The starting design was an antibody Fv modelled against the bacterial toxin YoeB.

Target sequence: MIEIVYSRSFLKDAKHLPAATQTKLADVIVLLSIHPFDTRLHTKKLSGELTGYFSCRITRDWRVIFLFHDKDTIELLAVGHRKDMYR

Starting design: VH: QVQLVQSGAEVKKPGASVKVSCKASGYTFTNYFINWVRQAPRQGLEWMGMILPYSGETRYAQKFKDRVTMTRDTSTSTVYMELSSLRSEDTAVYYCARDPIILVPGALDYWGQGTLVTVSS VL: DIVMTQTPLSLSVTPGQPASISCRSSESLQRSYGVYYLYWYLHKPGQPPQLLIYLLDDRASGVPDRFSGSGSGTDFTLKISRVEAEDVGVYYCMQSLKGLSTFGGGTKVEIK

Predicted starting complex, target first:
Amino acid sequence: MIEIVYSRSFLKDAKHLPAATQTKLADVIVLLSIHPFDTRLHTKKLSGELTGYFSCRITRDWRVIFLFHDKDTIELLAVGHRKDMYR
Amino acid sequence: QVQLVQSGAEVKKPGASVKVSCKASGYTFTNYFINWVRQAPRQGLEWMGMILPYSGETRYAQKFKDRVTMTRDTSTSTVYMELSSLRSEDTAVYYCARDPIILVPGALDYWGQGTLVTVSS
Amino acid sequence: DIVMTQTPLSLSVTPGQPASISCRSSESLQRSYGVYYLYWYLHKPGQPPQLLIYLLDDRASGVPDRFSGSGSGTDFTLKISRVEAEDVGVYYCMQSLKGLSTFGGGTKVEIK
């Protein structure tokens, strides 16, 4: 089981999500802790200014940004609408 | 309403095993860790371990890792804690507690009513 | 295991007066900038333990604002600005770094 580390910005973002999205986010975090590259997550390696980070999908429109500290540890950095992920 | 309801008090002899149940309701059972915490008479709270009901994966305190087994049944939304090779020092009230994955991670936000386990010869 | 050292062992307080409980960890409880995996609980007689403070300084739902948490490094404090009769019980700090939790030894708070 992969350890999940929560950043301050992630915790702040998560509090402002719609309740239905928060429930799905919990499902996503569970799946990340088990298999971060499960096809249901649509995990993608990011490029450019976000090189070294990854994204995965809560729904079509909602994304989680994260990084690996090592093979057994993920830090959650942000969660938000896909239109807002570059702020 | 979130509830954790535990099985009733038990009396055991040294060397036996005990299995305490914790039935969850009022929330999505598979998305919250369940932790087990005990308190012996005139002692403080002692963390024993946790289980993730989604996968059944567990983490145990080093002190208990060789004697404790936590399992779950997702069809009944129930977690079980089994402690083997009981000693008199294992006489305690055993609690299950819910541990959220988001918003308040790591917090034990709702607790069961507790289960007294008495180990006497 | 991360050792949590809690002081004092007990505290006798005149109603309406402040109380302060200290907790020290054997190592840092921070895995991400500004996030401390430090929690406070109250165990009242005849009830299960109750969450008061999570992640250093956030109050749990329904917890009065007379309770506040603070700290830095490895030193943490729970303050009660005005102790009331309903606040009697044993207070515990807890760490939950890396999903392996440990409790402090507890502080019994009584009304004198």

With each chain numbered sequentially, heavy-chain Ile101, Ile102, Leu103 and Pro105 of CDR-H3 lay against helical target residues, including Leu11, Ala14, Leu25 and Ile29. CDR-H2 covered target Met1, Val30 and Ile34, while CDR-L1 met the strand carrying target Glu3, Val5 and Tyr6. All structures and binding effects here were computed, and would need testing by experiment.

## Design 1

Heavy-chain Glu57Asp + light-chain Tyr33Pro was predicted to bind better than the start and became the current lead. The shorter acid still rested on target Met1, and the proline, like the tyrosine, only grazed target Arg8. These contacts did not explain the gain.

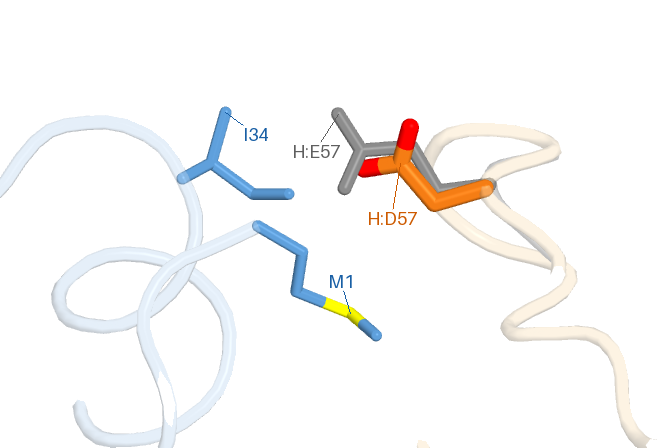
Heavy-chain Glu57Asp near target Met1 and Ile34, with the old side chain gray, the new one orange and target residues blue. Throughout, dashed lines are the polar contacts of just the one model drawn; only those that persist from model to model count as bonds in the text.

## Design 2

Heavy-chain Phe33Val + Ser55Tyr + light-chain Ser32Phe was expected to be a much weaker binder than the current lead. The original residues had touched target Met1, touched Ile34 and hydrogen-bonded to Glu75, respectively. A phenylalanine side chain cannot make that bond, but no reliable model of the complex emerged to locate the fault.

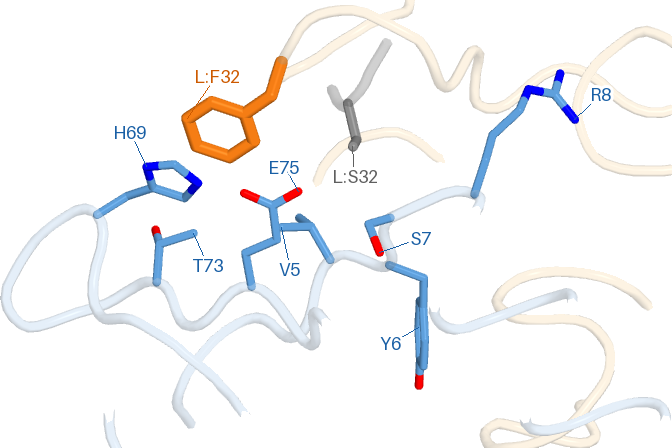
Light-chain Ser32Phe with target Val5, Ser7 and Glu75.

## Design 3

Heavy-chain Ile102Tyr + light-chain Ser32Asp + Gly99Met was predicted to be deleterious. The tyrosine reached target Ile4 and kept Ile29, but gave up the isoleucine's contacts with Gln22, Leu25 and Ala26. The aspartate put a negative charge beside target Glu75 in place of a hydrogen bond. These costs may have outweighed the methionine's new packing against target Met1 and Glu3.

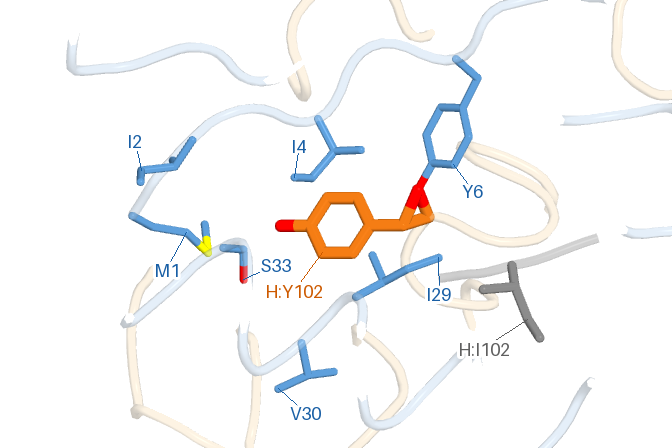
Heavy-chain Ile102Tyr near target Ile4 and Ile29, with the old binder superimposed on the new pose.

## Design 4

Heavy-chain Ile101Val + light-chain Ser32Gln + Pro33Glu was predicted to bind far worse. The valine kept its backbone hydrogen bond to target Tyr6 but lost Ile29, the glutamine did not reproduce the serine's bond to target Glu75, and the glutamate found no lasting partner. A loosened CDR-L1 may have contributed.

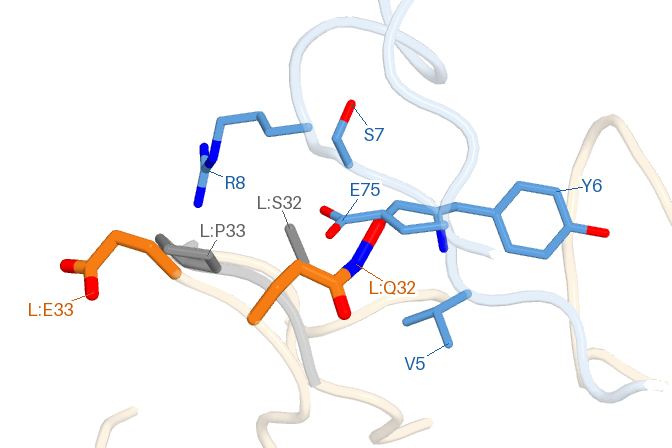
Light-chain Ser32Gln + Pro33Glu with target Tyr6, Arg8 and Glu75.

## Design 5

A much weaker binder was expected from heavy-chain Ile101Arg + light-chain Arg31Asn + Ser32Asp. The new arginine held neither target Tyr6 nor Ile29, suggesting that a long, charged side chain suited this nonpolar site poorly. The light chain lost its salt bridge to target Glu3 and hydrogen bond to Glu75, although the asparagine reached the target Tyr6 backbone.

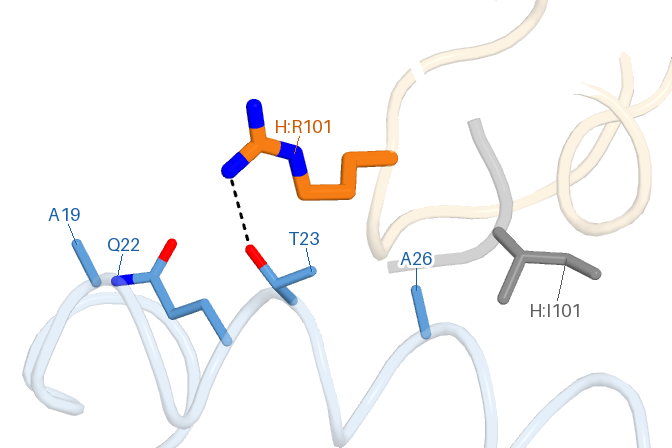
Heavy-chain Ile101Arg near target Gln22, Thr23 and Ala26, with the old binder superimposed on the new pose.

## Design 6

Heavy-chain Asn31Trp + Pro105Val was predicted to be strongly deleterious. The asparagine had hydrogen-bonded to target Asp27, and the proline had lain against target Tyr6 and Leu11. Added bulk or an altered loop shape could have been responsible, but the binding mode was too uncertain to tell.

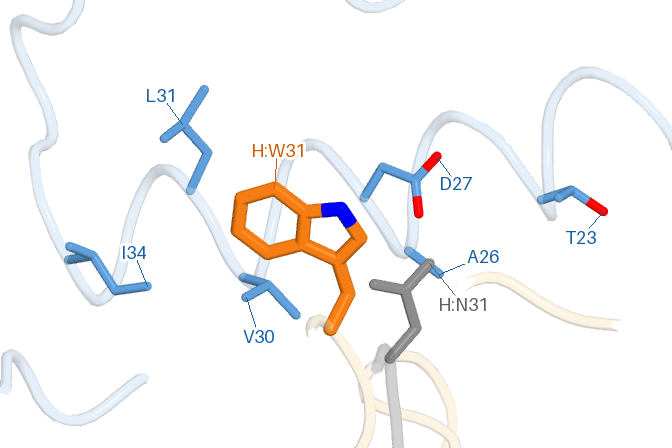
Heavy-chain Asn31Trp with target Ala26, Asp27 and Val30.

## Design 7

Heavy-chain Asn31Ser + Ile101Val + light-chain Lys98Gly was predicted to bind worse. The serine preserved the hydrogen bond to target Asp27 but no longer touched Ala26 or Val30, and the glycine largely released target Glu3. The valine retained the isoleucine's contacts, so the cost may have lain at the other two sites.

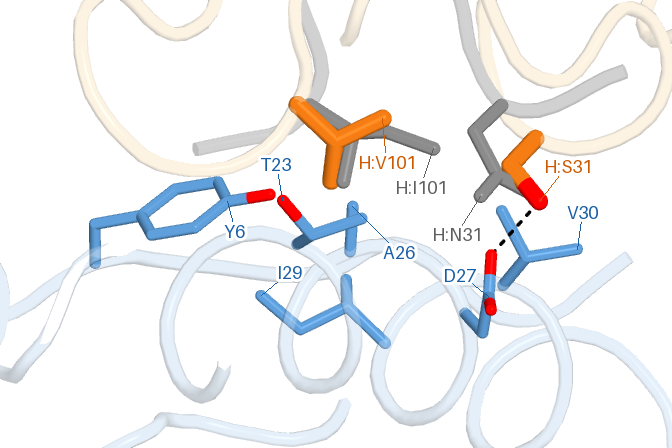
Heavy-chain Asn31Ser + Ile101Val with target Tyr6, Asp27 and Ile29.

## Design 8

Heavy-chain Ile101Val + Ile102Val + Val104His was expected to be a stronger binder, and all three changes entered the current lead. Heavy-chain Val101 kept its bond to target Tyr6 and added Ala26 and Val30 to its contact with Ile29. Heavy-chain Val102 left target Gln22 but stayed on Leu25, Ala26 and Ile29, while the histidine, like its predecessor, made no persistent contact. The two smaller side chains may together have fitted the helix more closely.

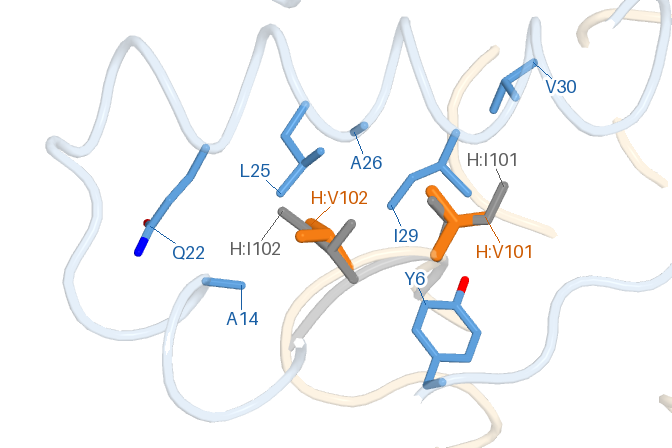
Heavy-chain Ile101Val + Ile102Val with target Leu25, Ala26, Ile29 and Val30.

## Design 9

Heavy-chain Phe33Tyr + Asp57Tyr + light-chain Arg31Tyr was predicted to bind far worse than the new lead. Both heavy-chain tyrosines stayed on target Met1. The light-chain tyrosine lay against target Val5, His69 and Thr73 but forfeited the salt bridge to Glu3. Heavy-chain Arg59 took up that acid, apparently without making good the loss.

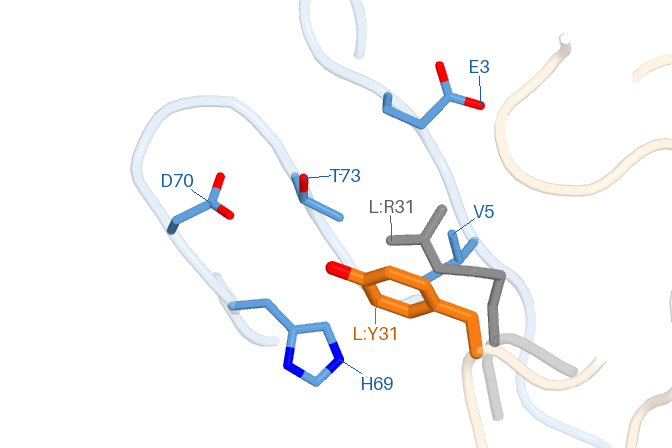
Light-chain Arg31Tyr with target Glu3, Val5, His69 and Thr73.

## Design 10

For heavy-chain Asn31Ser + Val101Leu + light-chain Leu55Tyr, the predicted effect was strongly deleterious. The serine lost target Val30, and the new leucine lost both Ala26 and Val30; the tyrosine remained on target Leu11. Leucine branches farther from the backbone than valine and perhaps matched the helix less well.

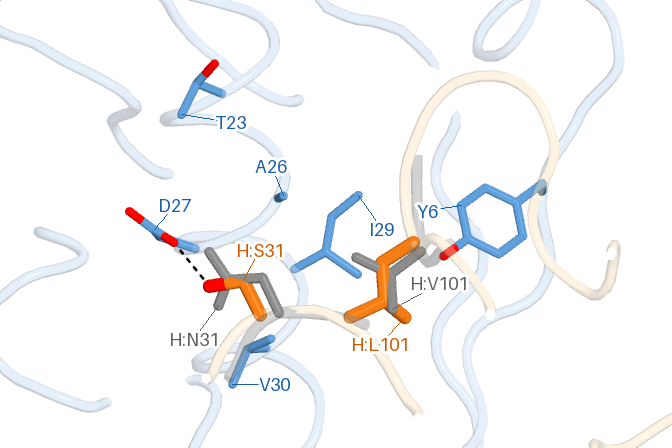
Heavy-chain Val101Leu + Asn31Ser with target Ala26, Asp27, Ile29 and Val30.

## Design 11

Heavy-chain Tyr54Gly + Leu103Ile was expected to be a much weaker binder. Glycine removed the ring that had covered target Val30 and Ile34, whereas isoleucine kept the leucine's contacts with target Ala14, Lys15 and Gln22. Uncovering the hydrophobic patch seemed the likelier cause.

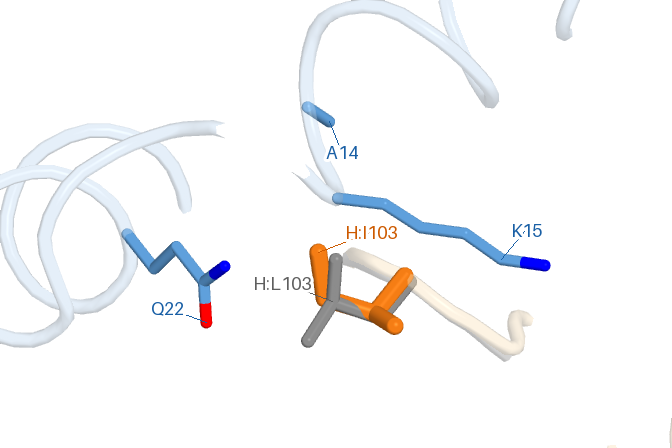
Heavy-chain Leu103Ile with target Ala14, Lys15 and Gln22.

## Design 12

With heavy-chain Thr28Asp + Tyr54Asp + light-chain Gly34Asp, the antibody was predicted to bind far worse. Each acid carried a plausible cost. Heavy-chain Asp28 approached the like charge of target Asp27, heavy-chain Asp54 set a carboxylate against nonpolar target Val30 and Ile34, and light-chain Asp34 lacked the glycine's backbone hydrogen bond to target Arg8.

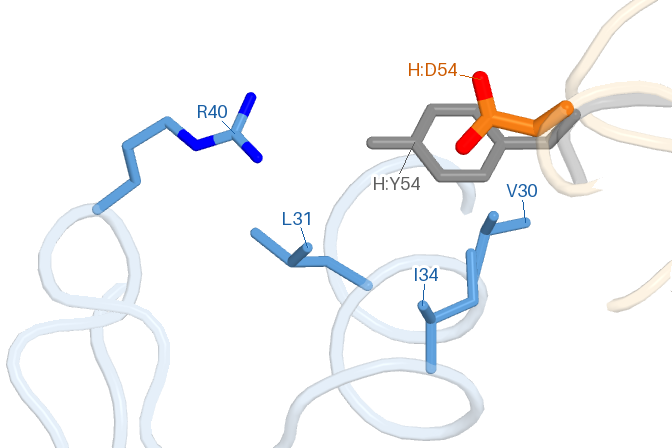
Heavy-chain Tyr54Asp with target Val30, Leu31, Ile34 and Arg40.

## Design 13

Heavy-chain Asp57Thr + light-chain Arg31Met + Lys98His was predicted to be markedly deleterious. The threonine stayed on target Met1. The new methionine touched target Glu3 and Val5 but could not form the arginine's salt bridge, and a hydrogen bond from the histidine to that glutamate may have been a poor substitute.

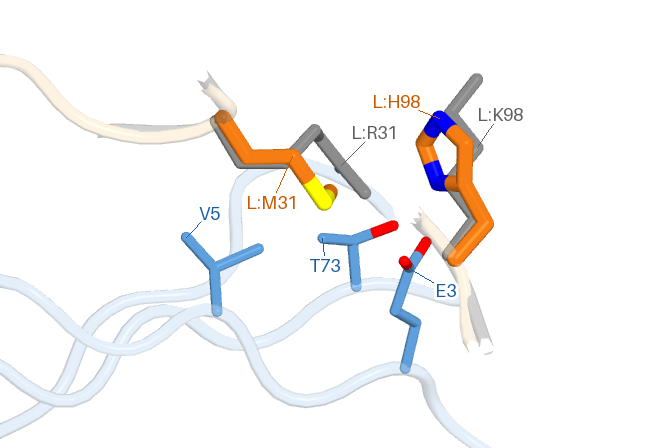
Light-chain Arg31Met + Lys98His with target Glu3, Val5 and Thr73.

## Design 14

Heavy-chain Ser55Tyr + Leu103Val + light-chain Asp58Trp was expected to give a far weaker binder. The tyrosine kept target Ile34, but the valine scarcely reached the leucine's partners, target Ala14, Lys15 and Gln22. The tryptophan traded a salt bridge with target Lys15 for packing on Arg8, Lys12 and Lys15, a basic patch probably better served by an acid.

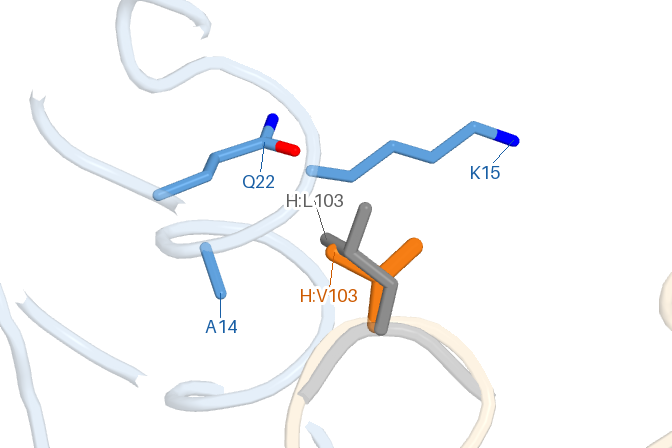
Heavy-chain Leu103Val with target Ala14, Lys15 and Gln22.

## Design 15

Heavy-chain Ser55Phe + Pro105Leu + light-chain Tyr37Arg was predicted to bind much worse. The serine had touched target Ile34, the proline had rested on target Tyr6 and Leu11, and the tyrosine had bonded to the target Tyr6 backbone. As in design 6, the antibody could not be placed reliably, hinting that the proline helped shape CDR-H3.

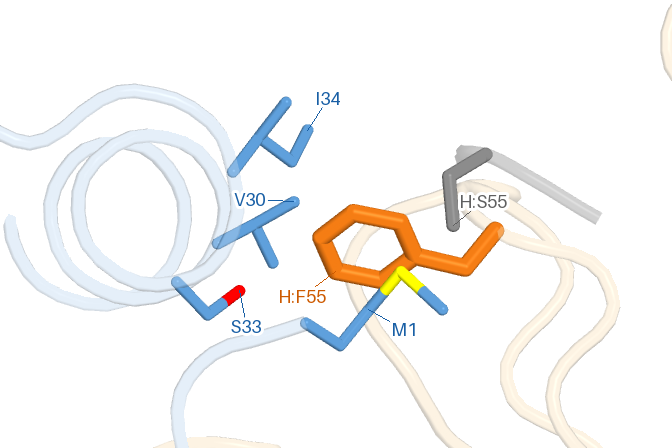
Heavy-chain Ser55Phe with target Met1, Val30 and Ile34.

## Design 16

Heavy-chain Ser55Arg + light-chain Arg31Gln + Tyr37Leu was predicted to be neutral and was not kept. The new arginine stayed on target Ile34. The light chain lost its salt bridge to target Glu3, its bond to Glu75 and the tyrosine's bond to the target Tyr6 backbone. The glutamine, however, hydrogen-bonded to the backbone of target Ile4 and Tyr6, which may have compensated.

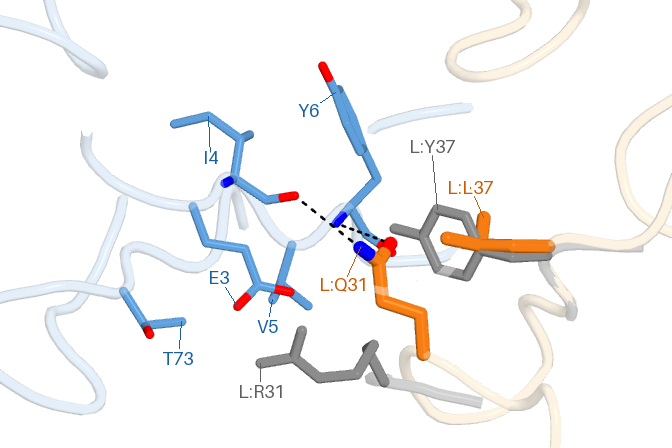
Light-chain Arg31Gln + Tyr37Leu with target Glu3, Ile4, Val5 and Tyr6.

## Design 17

Heavy-chain Asp99Gln + light-chain Lys98Gly + Leu100Arg was predicted to be beneficial and became the current lead. The glycine all but lost target Glu3, and the other two positions had no stable contact before or after. Elsewhere, heavy-chain Tyr54 gained target Leu31, heavy-chain Arg59 bonded to the target Met1 backbone, and light-chain Tyr37 settled against target Tyr6, though heavy-chain Val101 left target Val30. The benefit therefore appeared indirect.

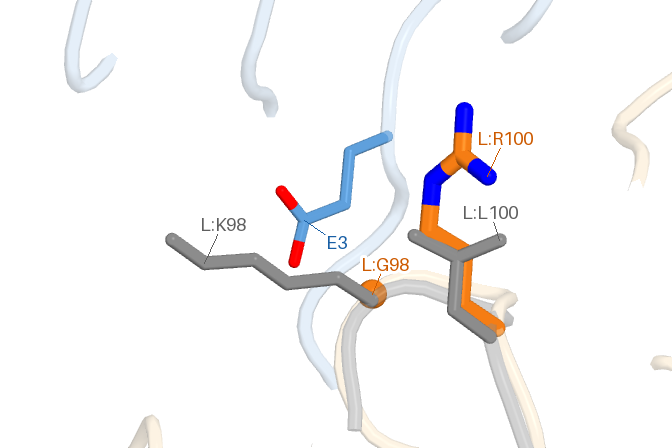
Light-chain Lys98Gly + Leu100Arg with target Glu3.

## The resulting antibody

Design 17 was the best overall, predicted to bind far better than the start through a confidently modelled interface. It carried heavy-chain Glu57Asp + Asp99Gln + Ile101Val + Ile102Val + Val104His and light-chain Tyr33Pro + Lys98Gly + Leu100Arg.

Final design: VH: QVQLVQSGAEVKKPGASVKVSCKASGYTFTNYFINWVRQAPRQGLEWMGMILPYSGDTRYAQKFKDRVTMTRDTSTSTVYMELSSLRSEDTAVYYCARQPVVLHPGALDYWGQGTLVTVSS VL: DIVMTQTPLSLSVTPGQPASISCRSSESLQRSPGVYYLYWYLHKPGQPPQLLIYLLDDRASGVPDRFSGSGSGTDFTLKISRVEAEDVGVYYCMQSLGGRSTFGGGTKVEIK

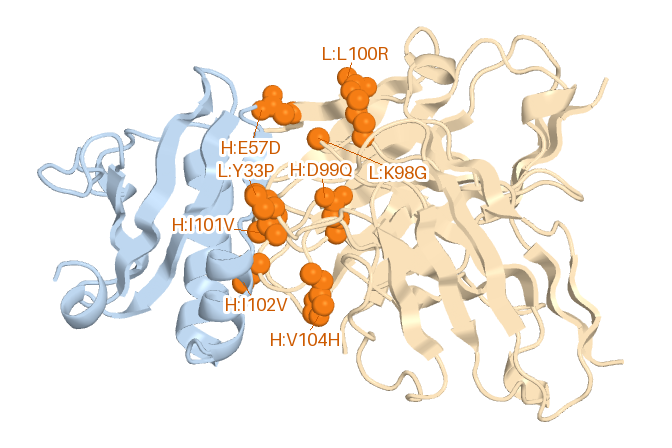
The final complex, with the target pale blue, the binder pale orange and side chains that differ from the start as orange spheres.

## What the predictions favored

Because changes always came in groups, preferences at single positions remained inferences. Against the target helices, the predictions favored closely sized nonpolar side chains: valines at heavy-chain 101 and 102, leucine at 103, proline at 105, and the ring of heavy-chain Tyr54 over target Val30 and Ile34.

Around this core they favored complementary polar partners: heavy-chain Asn31 for target Asp27, light-chain Ser32 for target Glu75, light-chain Asp58 for target Lys15, and light-chain Arg31 for target Glu3. A backbone-bonding glutamine was the only replacement for that arginine in a design that held level.

The predictions argued against acids beside target Asp27 or Glu75, charge at heavy-chain 54 or 101, shortening heavy-chain 54 or 103, and replacing heavy-chain Pro105. Context also mattered, since heavy-chain Ile101Val and light-chain Lys98Gly each appeared in both better and worse designs.